# Designing a minibinder for an Mnd1 family protein

The target is an Mnd1 family protein from Rhodobacterales.

Target sequence: MSEREQYIEKAKARIEQWNADIDKMKAKVKEAEAGAKIEYQKQLDEMRSKRDEAEAKLKEVRESSDDAWDDMKKGFDKAWDSISDAFNSAFSRFK

Starting binder: SERERRRLLEEAREIAREAWFDALATGGKDVEAIIAEMERRIRAVLEGYGVPEEVIREALEAARREFRLLVARYVQ

Predicted complex (target, then binder):
Amino acid sequence: MSEREQYIEKAKARIEQWNADIDKMKAKVKEAEAGAKIEYQKQLDEMRSKRDEAEAKLKEVRESSDDAWDDMKKGFDKAWDSISDAFNSAFSRFK
Amino acid sequence: SERERRRLLEEAREIAREAWFDALATGGKDVEAIIAEMERRIRAVLEGYGVPEEVIREALEAARREFRLLVARYVQ
């Protein structure tokens, strides 16, 4: 399975989890008294916004060019190069 | 040995890569929990190879720092 496909499967699983959490919050809003209803509705709106952002990101990755995906992968590779250099430096001091 | 060090780094890289995918999939939500899990798993690998505690601590600090920069650049 390619790295892009692995990301897509993780994102799908996270969105499914958030949808379940959203359904639970909907029930809280439905049963809440007026004061608590306002706060729960605000939380529900925030949860939906984050879910929508994740869905948009997933669609972007699924439809991205090879160049766009390569940029994200290169970002991780550069971060890992820095981490690896730090590991090797620490190892060399404690032989 | 160089072979053991390469294997250790490969194991740690895969753990960091999985943490990166989790951060991307969640839009950066709970990034501190993702970092804590990454550190715990990498610590287990380093301990398994007999790496001294001071080296482990220094390595994890660098991993945490760089991972936060990565998330800030691409997710937040």
């Amino acid at each position: 399975m390619s790295e892009r496909e692995q990301y897509i499967e993780k994102a799908k699983a996270r969105i499914e989890q958030w949808n379940a959490d959203i359904d639970k919050m909907k029930a809280k809003v439905k049963e809440a008294e007026a004061g608590a209803k306002i706060e729960y509705q605000k939380q529900l709106d925030e949860m939906r916004s984050k879910r929508d952002e994740a869905e948009a990101k997933l669609k972007e990755v699924r439809e991205s060019s090879d160049d766009a995906w390569d940029d994200m992968k290169k970002g991780f590779d550069k971060a890992w190069d820095s981490i690896s250099d730090a590991f090797n430096s620490a190892f060399s001091r404690f032989k | 040995s160089e072979r053991e060090r390469r294997r250790l780094l490969e194991e740690a890289r895969e753990i960091a890569r999985e943490a990166w995918f989790d951060a991307l999939a969640t839009g950066g939500k709970d990034v501190e929990a993702i970092i804590a899990e990454m550190e715990r798993r990498i610590r287990a690998v380093l301990e398994g190879y007999g790496v001294p505690e001071e080296v482990i601590r220094e390595a994890l600090e660098a991993a945490r720092r760089e991972f936060r920069l990565l998330v800030a650049r691409y997710v937040q």

All structures and binding effects described here come from computer prediction, not laboratory tests.

## Step 1: R13A+F21L+T26N

Problem: True or false: this variant would outbind the starting design.

Solution: False, it is predicted to underperform. Originally, the binder's Arg13 forms a salt bridge with target Asp77 and rests against Phe76 and Trp80, while binder Phe21 meets target Tyr7 and Lys10, and binder Thr26 meets target Trp18. The variant cannot be placed reliably, so its contacts are unknown. The starting design remains the running best.

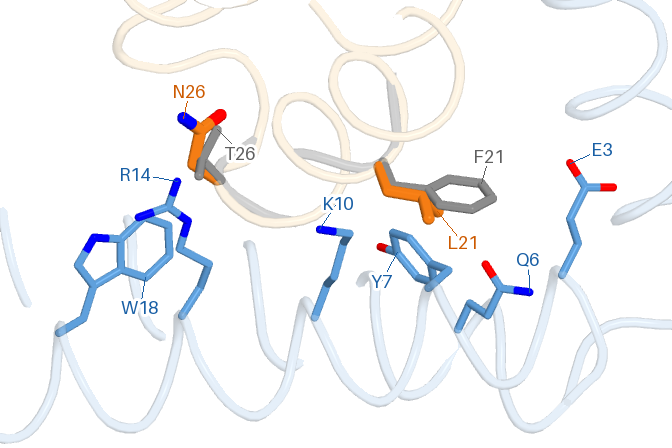
F21L and T26N, overlaid on the earlier pose near target Tyr7, Lys10 and Trp18, with old side chains gray, new ones orange and target residues blue. Each close-up shows one of several predicted models, with close polar atoms joined by dashes; the text goes by what most predictions agree on, which may be fewer bonds.

## Step 2: L46A+A63L

Problem: Would these mutations be a gain or a loss for binding?

Solution: A predicted loss. Beforehand, the binder's Leu46 touches target Phe91 and its Ala63 touches target Ile83. Shrinking one may leave a gap, and enlarging the other may cause crowding, but the variant's pose is too uncertain to tell.

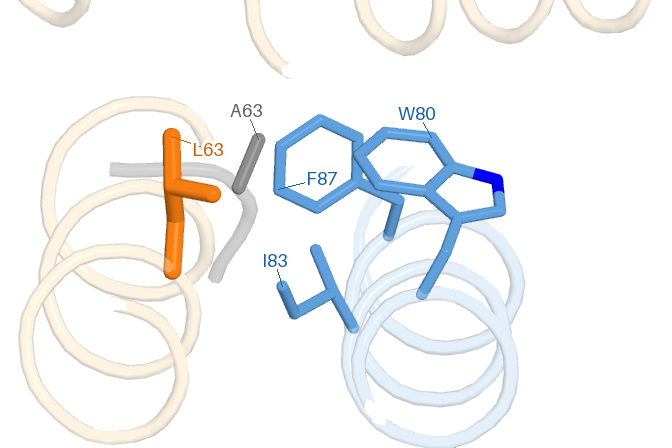
A63L beside target Trp80, Ile83 and Phe87.

## Step 3: A12S+A25L

Problem: Does this pair make the binder stick better?

Solution: Yes, predicted binding improves. In the binder's first helix, Ala25 reaches only target Ala11, whereas Leu25 also reaches Arg14, Trp18 and Ala54. Binder Ser12 settles against target Trp80, which alanine only grazes. The leucine's broader nonpolar coverage is a plausible cause, though the mutations are not tested separately. Both enter the running best.

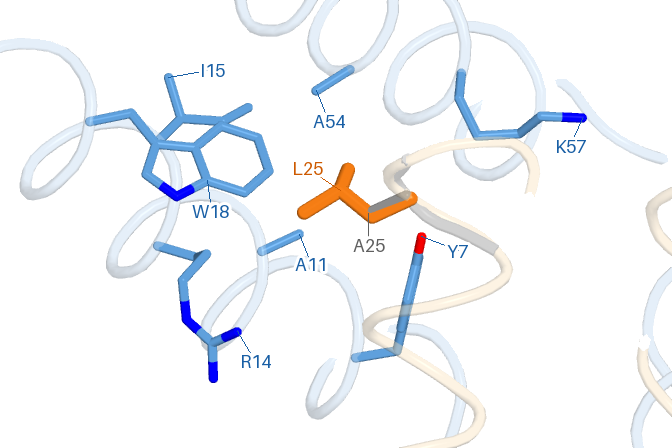
A25L among target Ala11, Arg14, Trp18 and Ala54, with the old binder overlaid on the new pose.

## Step 4: L9V+E58K

Problem: True or false: this variant would outperform the running best.

Solution: False, it is expected to bind less well. Binder Val9 keeps the leucine's contact with target Phe87 and adds Trp80. In the third helix, however, replacing Glu58 with lysine removes a salt bridge to target Arg93 and most of the contact with Ala90. That charge reversal is the likelier culprit.

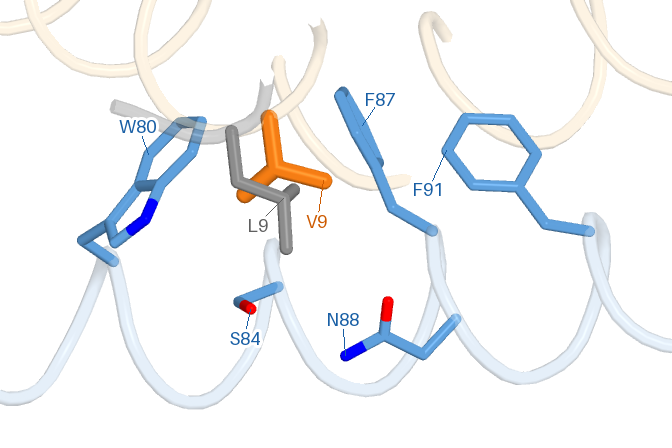
L9V near target Trp80 and Phe87.

## Step 5: L8R+F21W

Problem: Is this pair a gain or a loss?

Solution: A computed loss. The binder's Leu8 lies against target Phe87 and Phe91, but arginine finds no stable partner there. Binder Trp21 keeps target Tyr7 and Trp69 and adds a backbone hydrogen bond with Tyr7, while losing Glu3. Binder Arg17 also loses its salt bridge to that glutamate. A charged side chain may suit the aromatic patch poorly, although either mutation could be responsible.

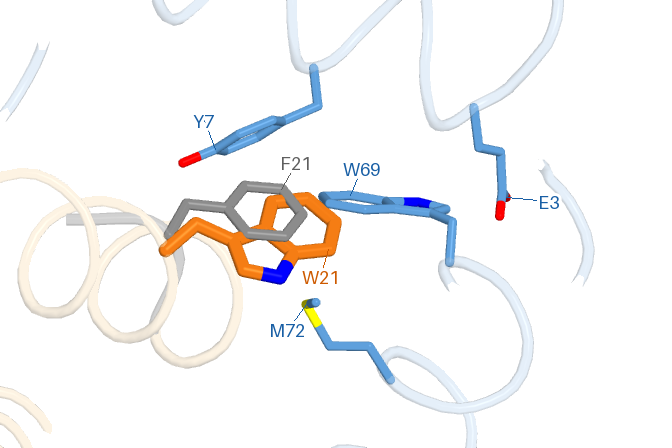
F21W beside target Glu3, Tyr7 and Trp69.

## Step 6: L8I+E18G+Y74F

Problem: Do these mutations help the binder hold the target?

Solution: No, predicted binding stays roughly where it was. Binder Ile8 retains target Phe87 but not Phe91, and Gly18 gives up a salt bridge to target Lys10. Binder Phe74 keeps the tyrosine's contacts with target Met72 and Gly75 and adds Asp71. Small gains and losses may cancel, and the running best is unchanged.

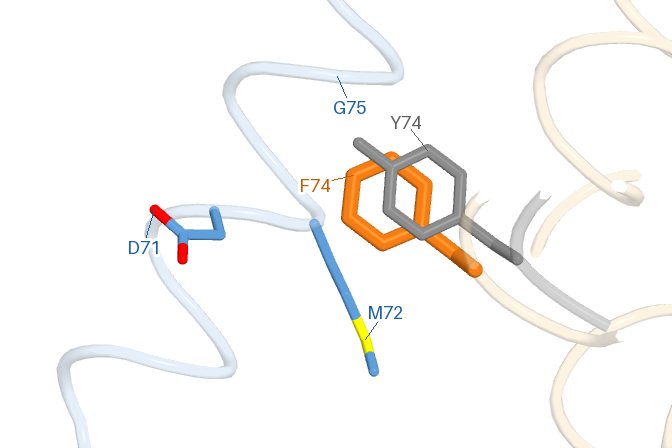
Y74F against target Asp71, Met72 and Gly75.

## Step 7: E18A+D22R

Problem: True or false: this variant would bind better than the running best.

Solution: False, it is predicted to do worse. The binder's Glu18 and Asp22 form salt bridges with target Lys10 and Arg14, respectively. Both bridges disappear, and Arg22 puts a positive charge near Arg14. Since the variant in step 6 tolerates losing Glu18, the reversal at position 22 probably matters more.

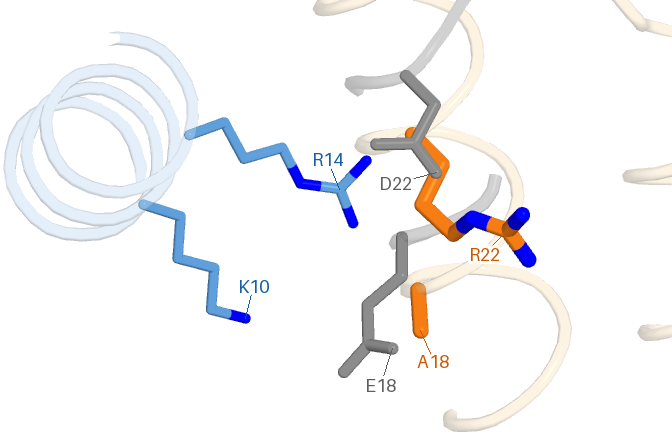
D22R and E18A opposite target Lys10 and Arg14.

## Step 8: A62F

Problem: Would this mutation bring a gain or a loss?

Solution: Neither one, by prediction. Ala62, in the binder's third helix, only brushes target Ile83 and Ala86. Phenylalanine rests against both and against Ser82, yet the added contact brings no clear benefit. It is not kept.

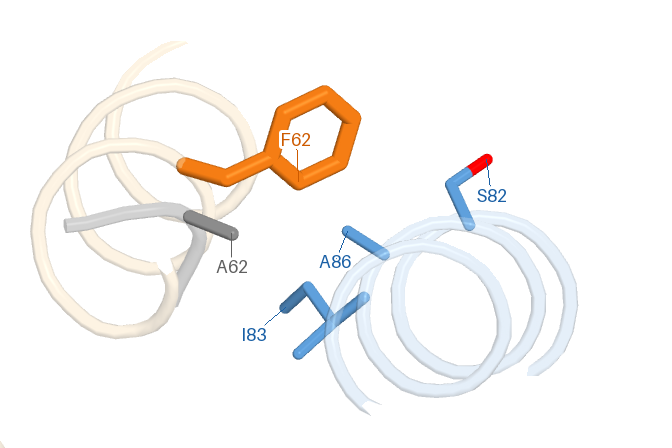
A62F beside target Ser82, Ile83 and Ala86.

## Step 9: R13F

Problem: Does this substitution improve binding?

Solution: No, modelled binding becomes far worse, and no dependable pose emerges. The binder's Arg13 can both lean on target Phe76 and Trp80 and pair its charged tip with Asp77. Phenylalanine cannot make that salt bridge, which suggests that a nonpolar surface alone is insufficient here. Arginine stays.

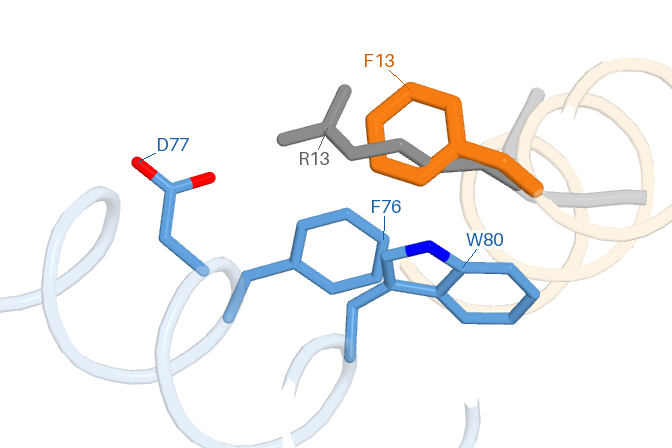
R13F near target Phe76, Asp77 and Trp80.

## Step 10: A62D+A63I

Problem: True or false: this pair would beat the running best.

Solution: False, weaker binding is predicted. Binder Ile63 extends the alanine's contact with target Ile83 to Phe87, and Asp62 sits against target Ala86, while binder Glu58 loses target Ala90. The cost may come from a charge beside nonpolar residues, or from bulk at position 63, which is also enlarged in step 2.

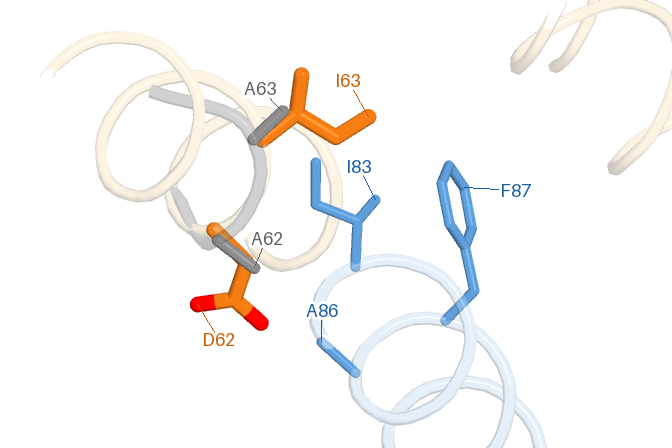
A63I and A62D near target Ile83, Ala86 and Phe87.

## Step 11: A16F

Problem: Is this mutation a gain or a loss for binding?

Solution: A predicted gain. Ala16, in the binder's first helix, touches target Phe76 and Trp80. Phenylalanine keeps both and reaches Ala79 and Ile83, apparently filling a hydrophobic space that alanine leaves open. Other contacts shift too: binder Arg5 moves from target Phe91 to Phe87 and hydrogen-bonds with Asn88. Phe16 joins the running best.

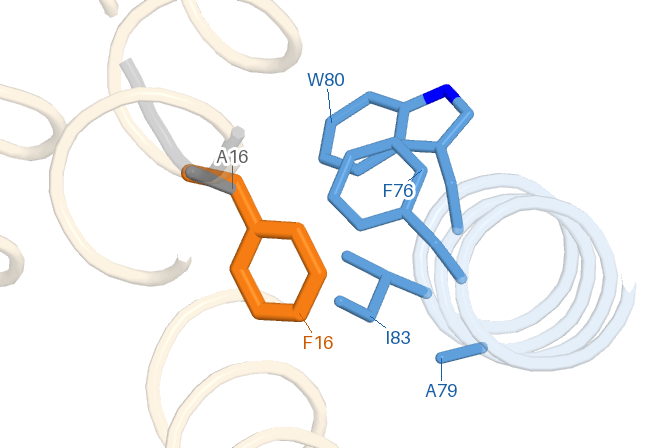
A16F among target Phe76, Ala79, Trp80 and Ile83.

## Step 12: L9F+R17S

Problem: Does this pair make the binder stick better?

Solution: No, computed binding is about the same. Binder Phe9 keeps the leucine's contacts with target Trp80 and Phe87 and adds Asn88. Binder Ser17 still touches target Phe76 but lacks the arginine's hydrogen bond to Gln6. The effects may be small or may offset each other, and neither mutation is kept.

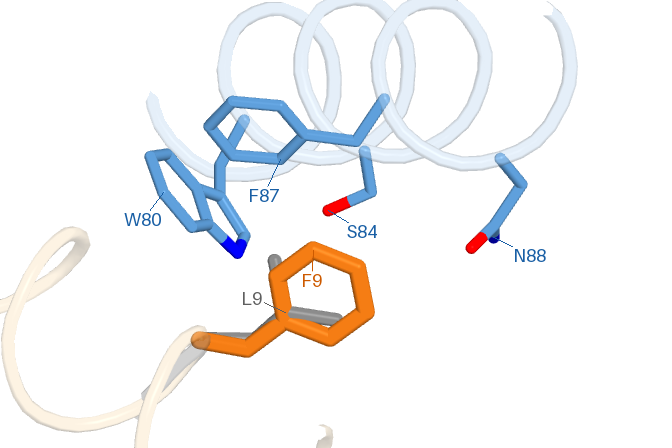
L9F beside target Trp80, Phe87 and Asn88.

## Step 13: L8I

Problem: True or false: this variant would outperform the running best.

Solution: False, the two are predicted to roughly tie. Either side chain at binder position 8 lies against target Phe87. With similar size and hydrophobicity they seem interchangeable here, and leucine stays.

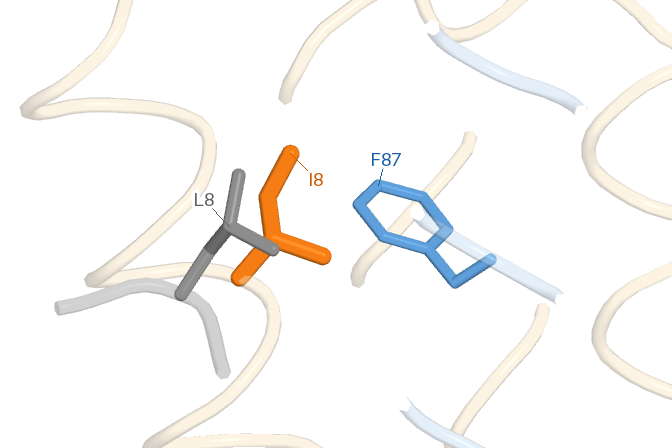
L8I next to target Phe87.

## Step 14: R13L+L25E

Problem: Would these mutations be a gain or a loss?

Solution: A large predicted loss. Binder Leu13 touches target Phe76 and Trp80 but cannot bridge to Asp77. Binder Glu25 gains a salt bridge with target Arg14, yet loses Ala11 and brings charge beside Trp18 and Ala54. Both may hurt, although step 9 shows that replacing Arg13 can cause a large predicted drop by itself.

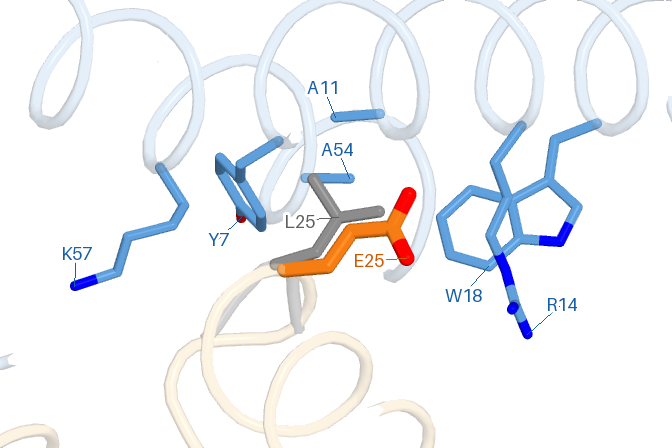
L25E among target Ala11, Arg14, Trp18 and Ala54.

## Step 15: K29Y+L70V+Y74M

Problem: Do these mutations strengthen binding?

Solution: No, they are expected to weaken it. In a binder loop, Tyr29 trades the lysine's salt bridge with target Glu53 for contact with Lys50. In the third helix, the shorter Val70 keeps target Gly75 and Ala79 but misses Phe76. Binder Met74 holds nothing consistently, whereas tyrosine hydrogen-bonds to target Asp71 and touches Met72 and Gly75. Each mutation gives something up, so none can be singled out.

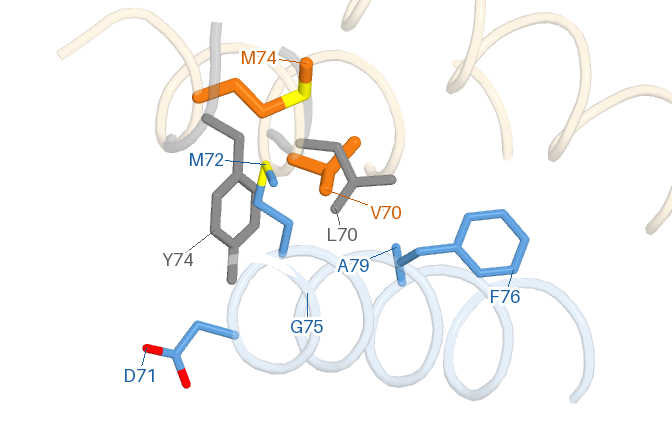
L70V and Y74M facing target Asp71, Met72, Gly75, Phe76 and Ala79.

## Step 16: A59M

Problem: True or false: this variant would outbind the running best.

Solution: False, the prediction is about level. Ala59, in the binder's third helix, touches target Phe87, and the longer, flexible methionine also reaches Trp80 and Ile83. The contacts do not explain why this yields no gain. The running best is unchanged.

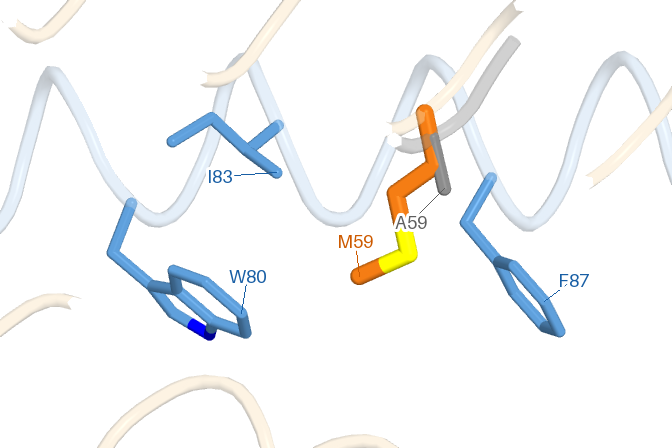
A59M beside target Trp80, Ile83 and Phe87.

## Step 17: F21E+A59M+V75L

Problem: Is this combination a gain or a loss?

Solution: A predicted gain. The binder's Phe21 rests against target Tyr7 and Lys10; glutamate keeps Tyr7 and forms a salt bridge with Lys10. Binder Met59 again reaches target Trp80, Ile83 and Phe87, while position 75 makes no lasting target contact as either valine or leucine. Because A59M alone ties, the new salt bridge is a plausible explanation, but F21E is never tested alone. All three mutations are kept.

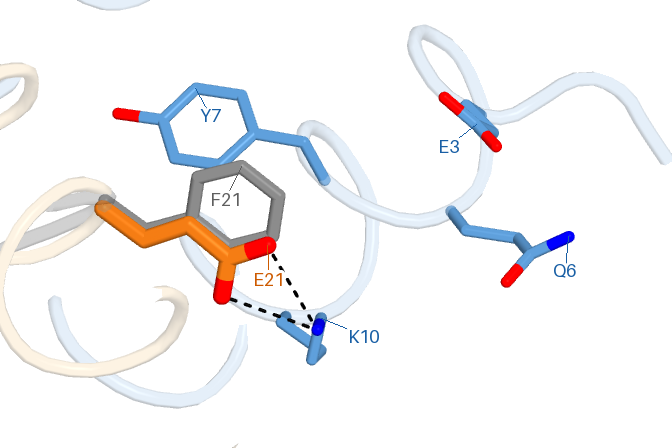
F21E beside target Tyr7 and Lys10.

## The overall best design

The best design carries A12S+A16F+F21E+A25L+A59M+V75L. It is predicted to bind far better than the starting design, with a confidently modelled interface.

Final binder: SERERRRLLEESREIFREAWEDALLTGGKDVEAIIAEMERRIRAVLEGYGVPEEVIREMLEAARREFRLLVARYLQ

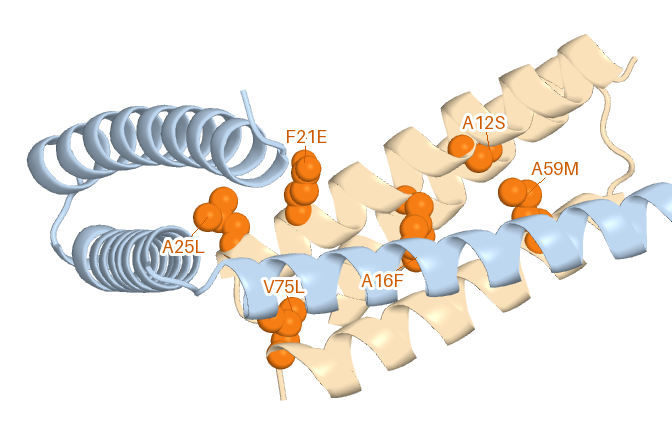
The final complex, with the target pale blue, the binder pale orange and side chains that differ from the start as orange spheres.

## What this target wants from a binder

The predictions favor nonpolar coverage of the target surface formed by Phe76, Ala79, Trp80, Ile83 and Phe87. Binder Phe16 has the clearest support, with Leu8, Leu9, Val55, Met59 and Leu70 around it. Binder Leu25 covers a second patch at target Trp18 and Ala54, and an aromatic ring at position 74 appears to suit target Met72 and Gly75.

They also favor complementary charges, above all binder Arg13 opposite target Asp77. With less direct evidence, they favor acidic residues at binder positions 21, 22 and 58, facing target Lys10, Arg14 and Arg93, and binder Lys29 facing target Glu53.

The predictions argue against replacing Arg13 with a nonpolar residue. Combined mutations also suggest avoiding positive charge at binder positions 8, 22 and 58, negative charge at 25 and 62, and bulk at 63. Extra contact is not enough by itself: enlarging position 62 or 59 alone leaves predicted binding about the same.